The target was the Ner winged helix-turn-helix DNA-binding domain-containing protein.

Target sequence: MSEQDQDWSPSRVVGEIKIRGGNLRALSRSSGLQADTLRNALYRHCPKYERIIAEYLQVSVETIWPSRYSIQAK

Starting nanobody, numbered sequentially along the chain: EVQLVESGGGLVQAGGSLRLSCAASGFTVIYFRIGWYRQAPGKQRVVVASIAGGGITNYPDSVKGRFTISRDNAKNTVYLQMNSLKPEDTAVYYCAKIGPLDGEVDHWGQGTQVTVSS

This is the structural model for those sequences.
């Protein structure tokens, strides 16, 4: 079983934002970023943008992207 | 340009209720954590309710079950319903916009006085 099966999919992240009444592009602009900037966190490790998404959802970055945060990073 | 304007404070007898309002402008409330804080005389400001951008609420045990934070997204307004009020709830209540990266308050409202008589 790959590390990918533990990470939330891009569509799950987008869907969870929508369930709460928001959308990713508006969250990005509200955070002072260009509309498409937060989307980068769906596809690669972007700690700052991941924290913005995690705070909105109230789910830890380690829960959303365990493969990005579960390693022994120093 | 960011403004938070509290209203709804006043004098109420113990066991009573009040609803505070926080009208926000200059930002959209559903994309930030908004908190209600209170400061009793001689004490530090402490959180009594918060609502995350995505809608999840948090309360300390001292008010859980008595206080409810909510919002009206169309009016860009956040509320604090306070029930079963006690003299210990007497304080200035502040609405606050909380930054997503450091958990620090970005902006405070002016505060509204709540006084609960015994």
């Amino acid at each position: 079983m790959s590390e990918q099966d533990q990470d939330w999919s891009p569509s799950r992240v987008v869907g969870e934002i929508k369930i709460r009444g928001g959308n990713l592009r508006a969250l990005s602009r509200s955070s002072g970023l260009q509309a498409d900037t937060l989307r980068n966190a769906l596809y690669r490790h972007c700690p700052k943008y991941e924290r913005i998404i995690a705070e909105y959802l109230q789910v830890s970055v380690e829960t959303i992207w365990p493969s990005r945060y579960s390693i022994q990073a120093k | 340009e960011v403004q938070l304007v509290e209203s709804g404070g006043g004098l109420v007898q113990a066991g009573g209720s009040l609803r505070l309002s926080c009208a926000a402008s200059g930002f959209t409330v559903i994309y930030f954590r908004i908190g209600w804080y209170r400061q009793a005389p001689g004490k530090q400001r402490v959180v009594v309710a918060s609502i995350a951008g995505g809608g999840i609420t948090n309360y300390p045990d001292s008010v859980k079950g008595r206080f409810t934070i909510s919002r009206d997204n169309a009016k860009n307004t956040v509320y604090l319903q306070m029930n079963s009020l006690k003299p210990e709830d007497t304080a200035v209540y502040y609405c606050a916009k909380i930054g997503p990266l450091d958990g620090e308050v970005d902006h405070w409202g002016q505060g509204t006085q709540v006084t609960v008589s015994s």

None of these binders was made or tested, so every structure and effect on binding is a prediction.

## Round 1

The mutation I56T changed a residue in the binder's CDR2 loop, where Ile56 lay against target Gln58. It was computed to be favorable and was carried forward. Thr56 still packed on Gln58. Threonine keeps the branched shape of isoleucine but is smaller and has a hydroxyl, which may have made it a better neighbor for a polar glutamine.

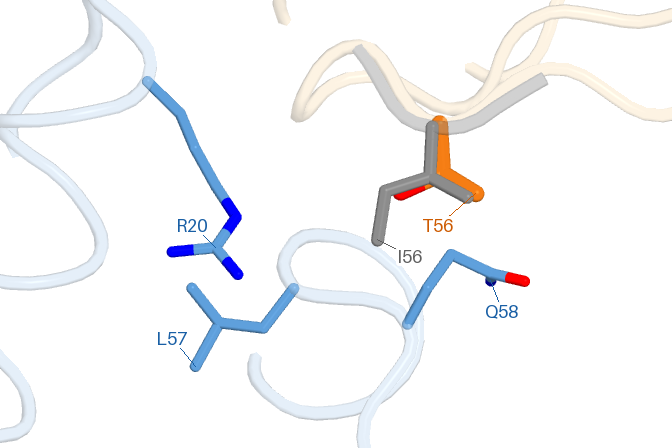
I56T near target Arg20, Leu57 and Gln58, with the old side chain in gray, the new one in orange and target residues in blue. These views use one predicted model apiece and draw its polar contacts as dashes; the discussion ignores those that don't recur across predictions.

## Round 2

T28E, F32L and N58K came together. In the binder's CDR1, Thr28 had no stable contact and Phe32 rested on target Ser30, while Asn58 in CDR2 only grazed target Gln58.

By the score, the variant was inferior to the best design so far, and it was dropped. Glu28, Leu32 and Lys58 repeated the contact pattern of the old residues, but binder Tyr31 lost its packing on target Tyr56. That change need not explain the result, and no single mutation could be blamed.

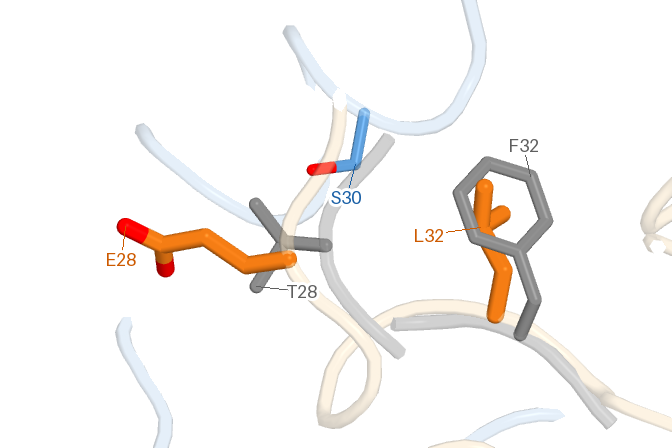
The mutations F32L and T28E, with target Ser30.

## Round 3

F32L was combined with D102S and G103L. Binder Phe32 touched target Ser30, whereas Asp102 and Gly103 in CDR3 made no lasting contact.

The score was about the same, so the round 1 design stayed. The binder nevertheless sat differently: Leu32 brushed target Ser60 and Thr63, Leu103 packed against target Val61, Glu62 and Tyr69, and Ser102 remained free. Similar scores can conceal different binding arrangements.

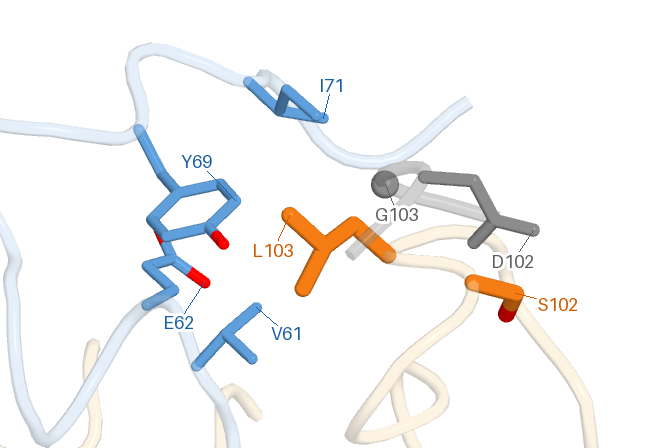
G103L and D102S near target Val61, Glu62 and Tyr69, with the old binder laid onto the new pose.

## Round 4

F32L and D102S returned with I34T in CDR1. Of the three old binder residues, only Phe32 had a steady partner, target Ser30.

This combination was superior by the score, and all three mutations joined I56T. Leu32 kept the contact with Ser30, while Thr34 and Ser102 had no steady partner, so these contacts offered no clear explanation. Subtler changes in loop shape or charge may have mattered, but the credit belonged to the set.

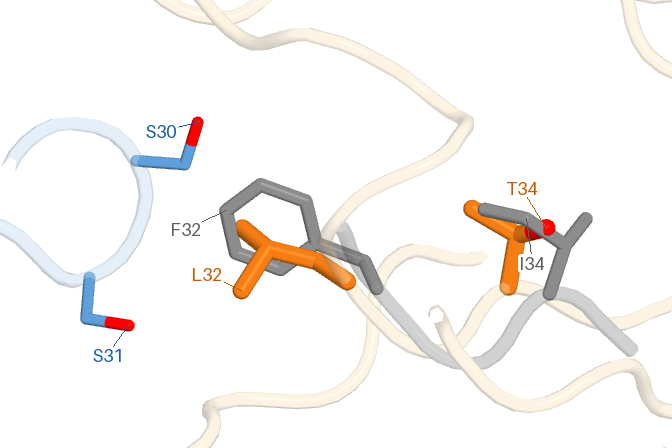
F32L and I34T beside target Ser30 and Ser31.

## Round 5

The mutations were I30T, L32F and A52G. Binder Ile30 lightly touched target Gly21 and Tyr56, Leu32 lay on target Ser30, and Ala52 in CDR2 packed against target Gln58.

The set was computed to be strongly unfavorable and was discarded. The binder could no longer be placed reliably on the target. Glycine lacks alanine's methyl group and loosens the backbone, which might have weakened the packing on Gln58, although the CDR1 mutations could equally have contributed.

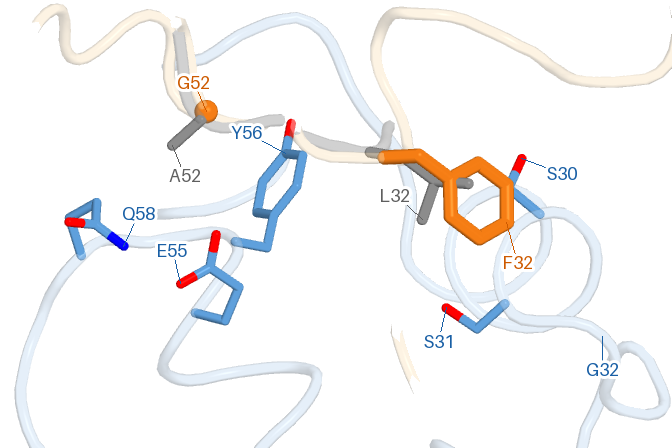
L32F and A52G laid onto the earlier pose, near target Ser30 and Gln58.

## Round 6

G103L was tried alone, replacing a CDR3 glycine that had no persistent contact with the target. It was far inferior by the score, and the round 4 design remained the best so far. No dependable binding arrangement emerged, so contacts could not explain the loss. Replacing glycine restricts a loop's backbone, with consequences that may depend on the rest of the sequence.

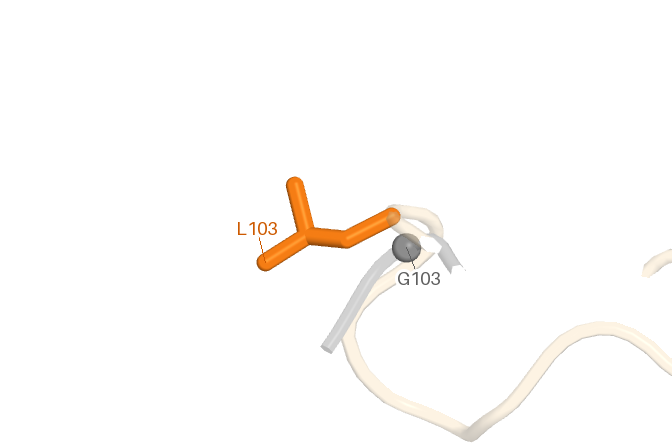
G103L laid onto the earlier pose, with no target residue close enough to draw.

## Round 7

I30F, Y31F and R33S all fell in CDR1. Binder Ile30 skimmed target Gly21 and Tyr56. Binder Tyr31 packed against target Gly22, Ala26, Leu27 and Ser30 and hydrogen-bonded to the backbone of Asn23. Binder Arg33 formed a salt bridge with target Glu55 and a hydrogen bond to Gln58.

Computed to be highly unfavorable, the variant was set aside. Its position on the target was uncertain. Phenylalanine lacks tyrosine's hydroxyl, and serine has neither the charge nor the reach of arginine, so lost polar interactions were a plausible cause.

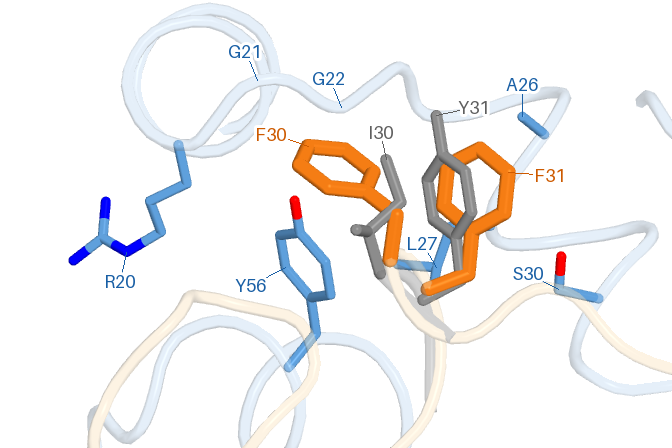
Y31F and I30F laid onto the earlier pose, among target Gly21, Gly22, Leu27 and Tyr56.

## Round 8

Y31F was joined by G54A, T56I and T57K in CDR2. Binder Tyr31 occupied its patch around target Ala26, and Gly54 made a backbone-to-backbone hydrogen bond with target Tyr56. Binder Thr56 rested on target Gln58, and Thr57 had no regular partner.

The variant was far inferior by the score and was not kept. No trustworthy pose was found. Besides removing the tyrosine hydroxyl and undoing round 1, the set may have disturbed the backbone hydrogen bond, since glycine can adopt conformations that are costly for alanine.

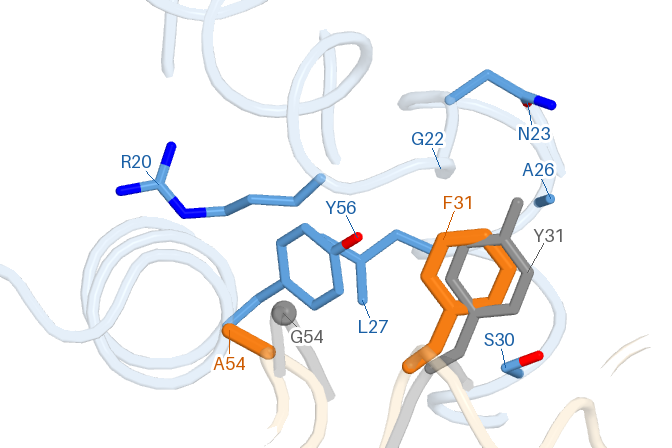
Y31F and G54A with target Asn23, Ala26, Leu27 and Tyr56.

## Round 9

This round made T28E, L32F, T57I and S102N. Binder Leu32 packed on target Ser30, which Thr28 only just reached, while Thr57 and Ser102 had no stable contacts.

The effect was computed to be very unfavorable, leaving the round 4 design in place. The binder shifted: Phe32 lay against target Gln58, Val59 and Ser60, and Asn102 hydrogen-bonded to the backbone of target Ser70 and packed on Ile71. Binder Ile57 grazed target Met1, Glu28 had no steady partner, and Leu101 lost target Ile52. The new contacts apparently did not compensate for leaving the earlier arrangement.

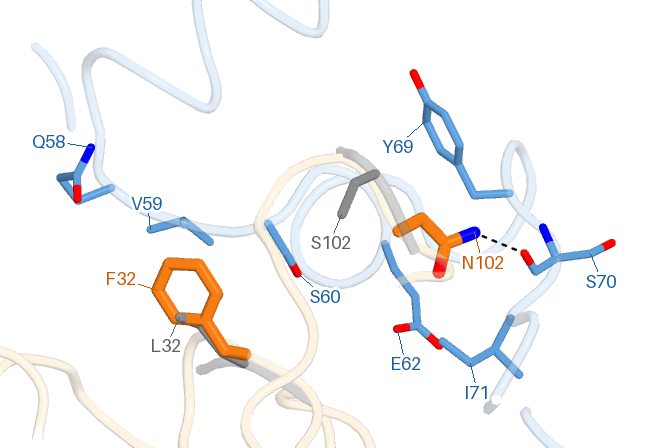
L32F and S102N near target Gln58, Val59, Ser70 and Ile71, with the old binder laid onto the new pose.

## Round 10

T28E, N58K, G99D and G103L spanned all three CDR loops. Binder Thr28 had a glancing contact with target Ser30, and Asn58, Gly99 and Gly103 had no consistent contacts.

By the score, this variant was superior, and it became the best design so far with all four mutations. Lys58 hydrogen-bonded to target Gln58, Leu103 packed on target Glu55, and binder Ile30 settled against target Gly21. Glu28 and Asp99 made no steady contact.

Lysine's length probably brought a hydrogen bond donor within reach of the glutamine, and leucine can lie along the nonpolar stem of a glutamate. Yet G103L alone had been strongly unfavorable, and T28E and N58K had been in an inferior set, so the benefit seemed to depend on the combination.

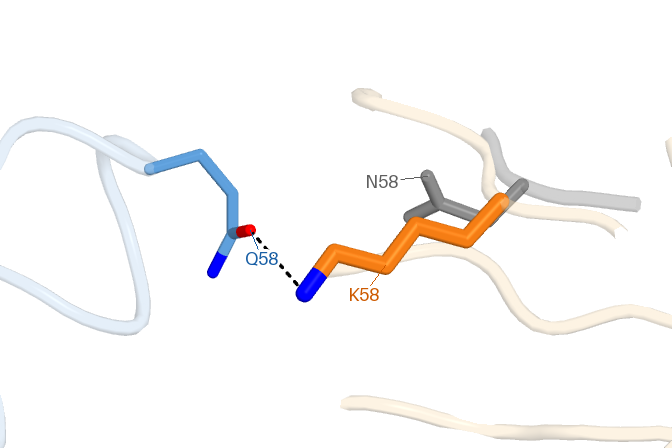
The binder's N58K mutation beside target Gln58.

## Round 11

L32F, T56I, K58N and D99G each restored a starting residue. Binder Leu32 touched target Ser30, Thr56 and Lys58 both engaged target Gln58, and Asp99 had no fixed partner.

The reversions were computed to be strongly unfavorable and were rejected. In a different pose, Phe32 packed on target Gln58, Val59 and Ser60, and Ile56 on target Gln4 and Asp5. Binder Asn58 had no steady contact, and Gly99 brushed target Ser60. Losing the polar pair around Gln58 may have helped to dislodge the binder.

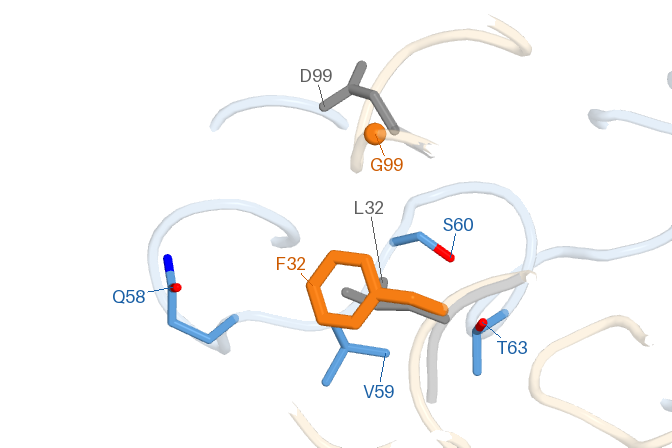
L32F and D99G near target Gln58, Val59 and Ser60, with the old binder laid onto the new pose.

## Round 12

Next came I30V, R33Y and L103H. Binder Ile30 lay on target Gly21, Arg33 bonded to target Glu55 and Gln58, and Leu103 packed on that same glutamate.

Far inferior by the score, the variant was dropped. It could not be positioned with confidence. Both of these partners of Glu55 had changed, and neutral tyrosine cannot form a salt bridge, which may account for part of the loss.

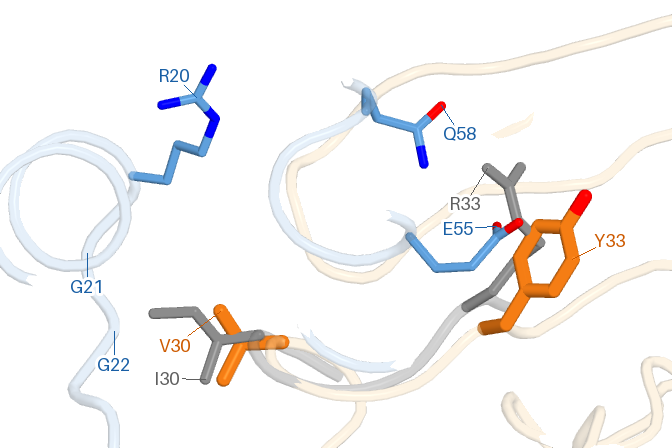
I30V and R33Y with target Gly21, Glu55 and Gln58.

## Round 13

The set was I30L, R33F, G53D and P100T. Binder Ile30 touched target Gly21, and Arg33 held target Glu55 and Gln58. Binder Gly53 grazed target Tyr56, while Pro100 in CDR3 rested on target Ser31.

These mutations were computed to be highly unfavorable, and none was retained. No reliable pose remained to inspect. Removing a positive charge and adding a negative one near Glu55 could have been costly, as could losing proline's restraint on CDR3.

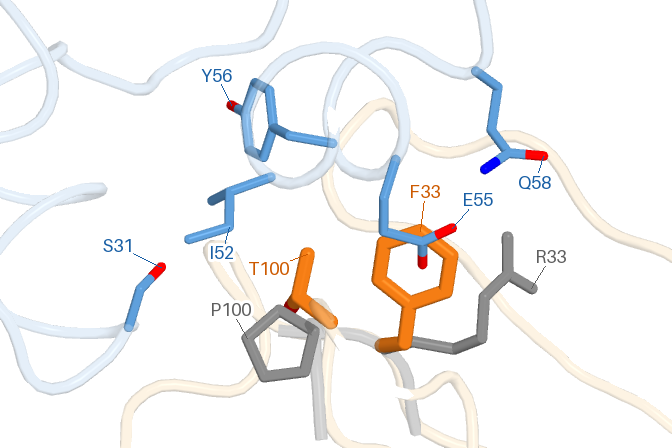
P100T and R33F laid onto the earlier pose, near target Ser31, Glu55 and Gln58.

## Round 14

Y31E, G53D and G54A were made together. Binder Tyr31 covered the target patch around Ala26 and Leu27, Gly53 lay at the edge of target Tyr56, and Gly54 bonded to that tyrosine's backbone.

By the score the result was far inferior, and the round 10 design stood. The variant's placement was unresolved. A charged glutamate was probably a poor substitute for an aromatic ring on a largely nonpolar patch, and side chains at the two glycines may have crowded CDR2.

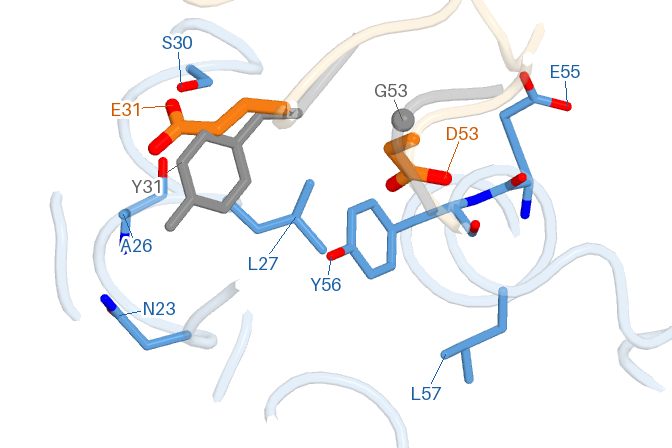
Y31E and G53D laid onto the earlier pose, near target Ala26, Leu27, Glu55 and Tyr56.

## Round 15

The single mutation G53V added a branched side chain where binder Gly53 had only skimmed target Tyr56. It was computed to be very unfavorable and was not adopted.

Val53 packed on target Glu55 and Tyr56, and binder Tyr31 also gained contact with Tyr56. However, binder Ile30 left target Gly21, and target Gln58 lost both its hydrogen bond from Arg33 and its packing with Ala52. The extra bulk seemed to act as a wedge, making local contacts at the expense of more useful ones.

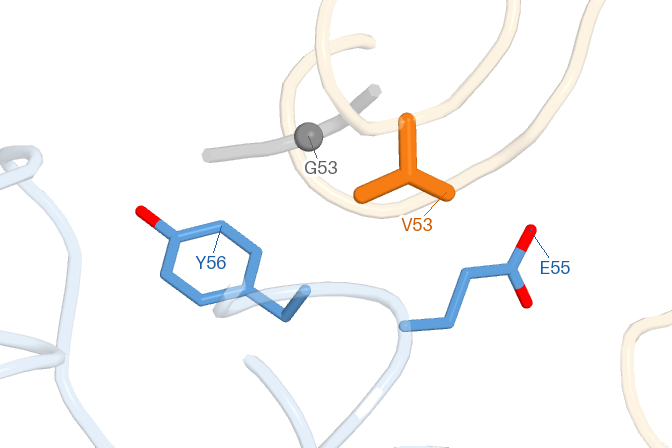
G53V beside target Glu55 and Tyr56.

## Round 16

G53W, G54W and T56L all altered CDR2. Binder Gly53 lightly touched target Tyr56, Gly54 hydrogen-bonded to its backbone, and Thr56 packed on target Gln58.

The variant was far inferior by the score and was discarded. No convincing complex was predicted. Two tryptophans probably could not fit where the loop approached the target so closely, and leucine also removed the hydroxyl beside Gln58.

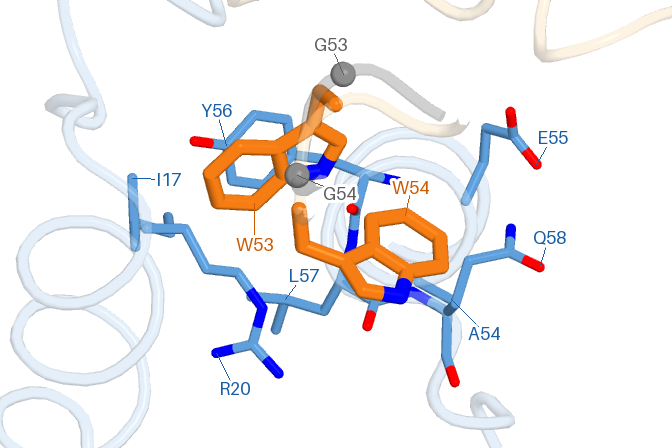
G53W and G54W laid onto the earlier pose, near target Arg20, Glu55, Tyr56 and Gln58.

## Round 17

This round combined Y31F, K58D, D99N and L101F. Binder Tyr31 lay on its patch and bonded to the backbone of target Asn23, and Lys58 bonded to target Gln58. In CDR3, Asp99 had no steady partner and Leu101 packed against target Lys48 and Ile52.

The combination was computed to be strongly unfavorable and went no further. Its pose was too uncertain to interpret. The missing hydroxyl, the charge reversal and the bulkier ring near Ile52 were all possible causes that this round could not separate.

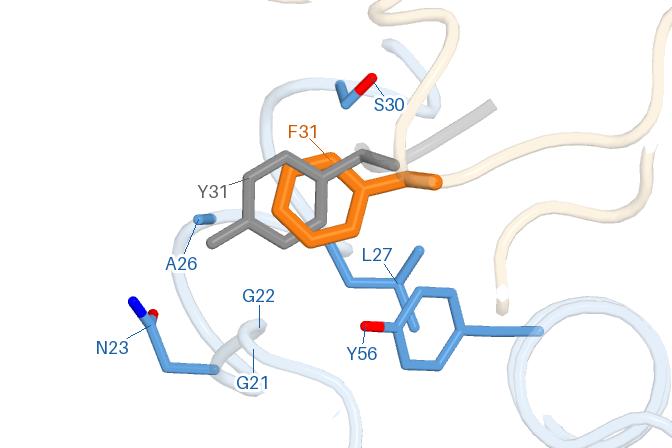
Y31F among target Gly22, Asn23, Ala26, Leu27 and Ser30.

## Round 18

I30T and L32F were paired with K58D and D99N. Binder Ile30 and Leu32 rested on target Gly21 and Ser30 respectively, Lys58 hydrogen-bonded to target Gln58, and Asp99 made no lasting contact.

Far inferior by the score, this variant was also left behind. It had no well-defined position on the target. Altered CDR1 packing may have contributed, as may the exchange of lysine for a short carboxylate unable to donate the same hydrogen bond.

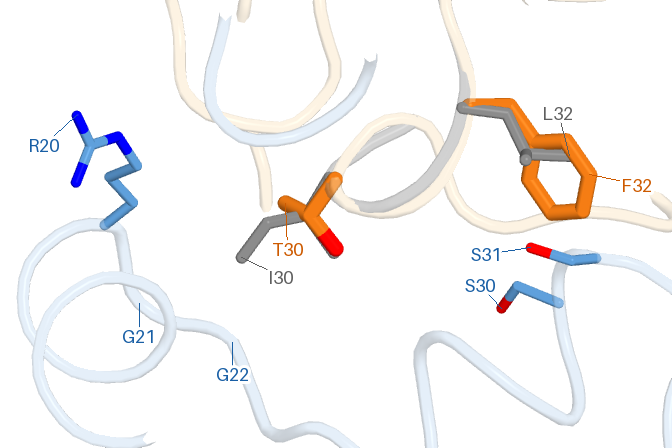
L32F and I30T laid onto the earlier pose, near target Gly21, Gly22 and Ser30.

## What this target wants from a binder

The best design overall came from round 10 and carried T28E, F32L, I34T, I56T, N58K, G99D, D102S and G103L. It was far superior to the starting nanobody by the score, and its interface was predicted with confidence.

Final sequence: EVQLVESGGGLVQAGGSLRLSCAASGFEVIYLRTGWYRQAPGKQRVVVASIAGGGTTKYPDSVKGRFTISRDNAKNTVYLQMNSLKPEDTAVYYCAKIDPLSLEVDHWGQGTQVTVSS

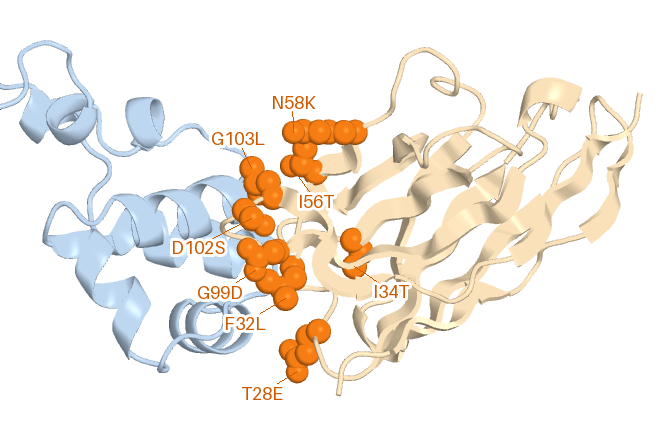
The whole final complex, with the target in pale blue, the binder in pale orange and side chains that differ from the start as orange spheres.

In CDR1, the predictions favored a tyrosine at position 31, covering target Gly22, Ala26, Leu27 and Ser30 and bonding to the Asn23 backbone, flanked by the binder's aliphatic Ile30 and Leu32. They also favored the long, positive Arg33, which reached target Glu55 and Gln58. Every variant that replaced Tyr31 or Arg33 was far inferior, although each carried other mutations too.

In CDR2, they favored glycines at 53 and 54 against target Tyr56, with small Ala52, polar Thr56 and the long donor Lys58 around target Gln58. In CDR3, the preferred design used nonpolar side chains: Pro100 on target Ser31, Leu101 on target Lys48 and Ile52, and Leu103 on target Glu55, the last accepted only alongside other mutations.

The predictions argued against bulk at binder position 53 and isoleucine in place of Thr56, both isolated by single mutations. Less directly, they argued against side chains at 54, acidic residues at 31, 53 or 58, and a return to phenylalanine at 32. They tended to favor added contacts that left the network around target Glu55 and Gln58 intact.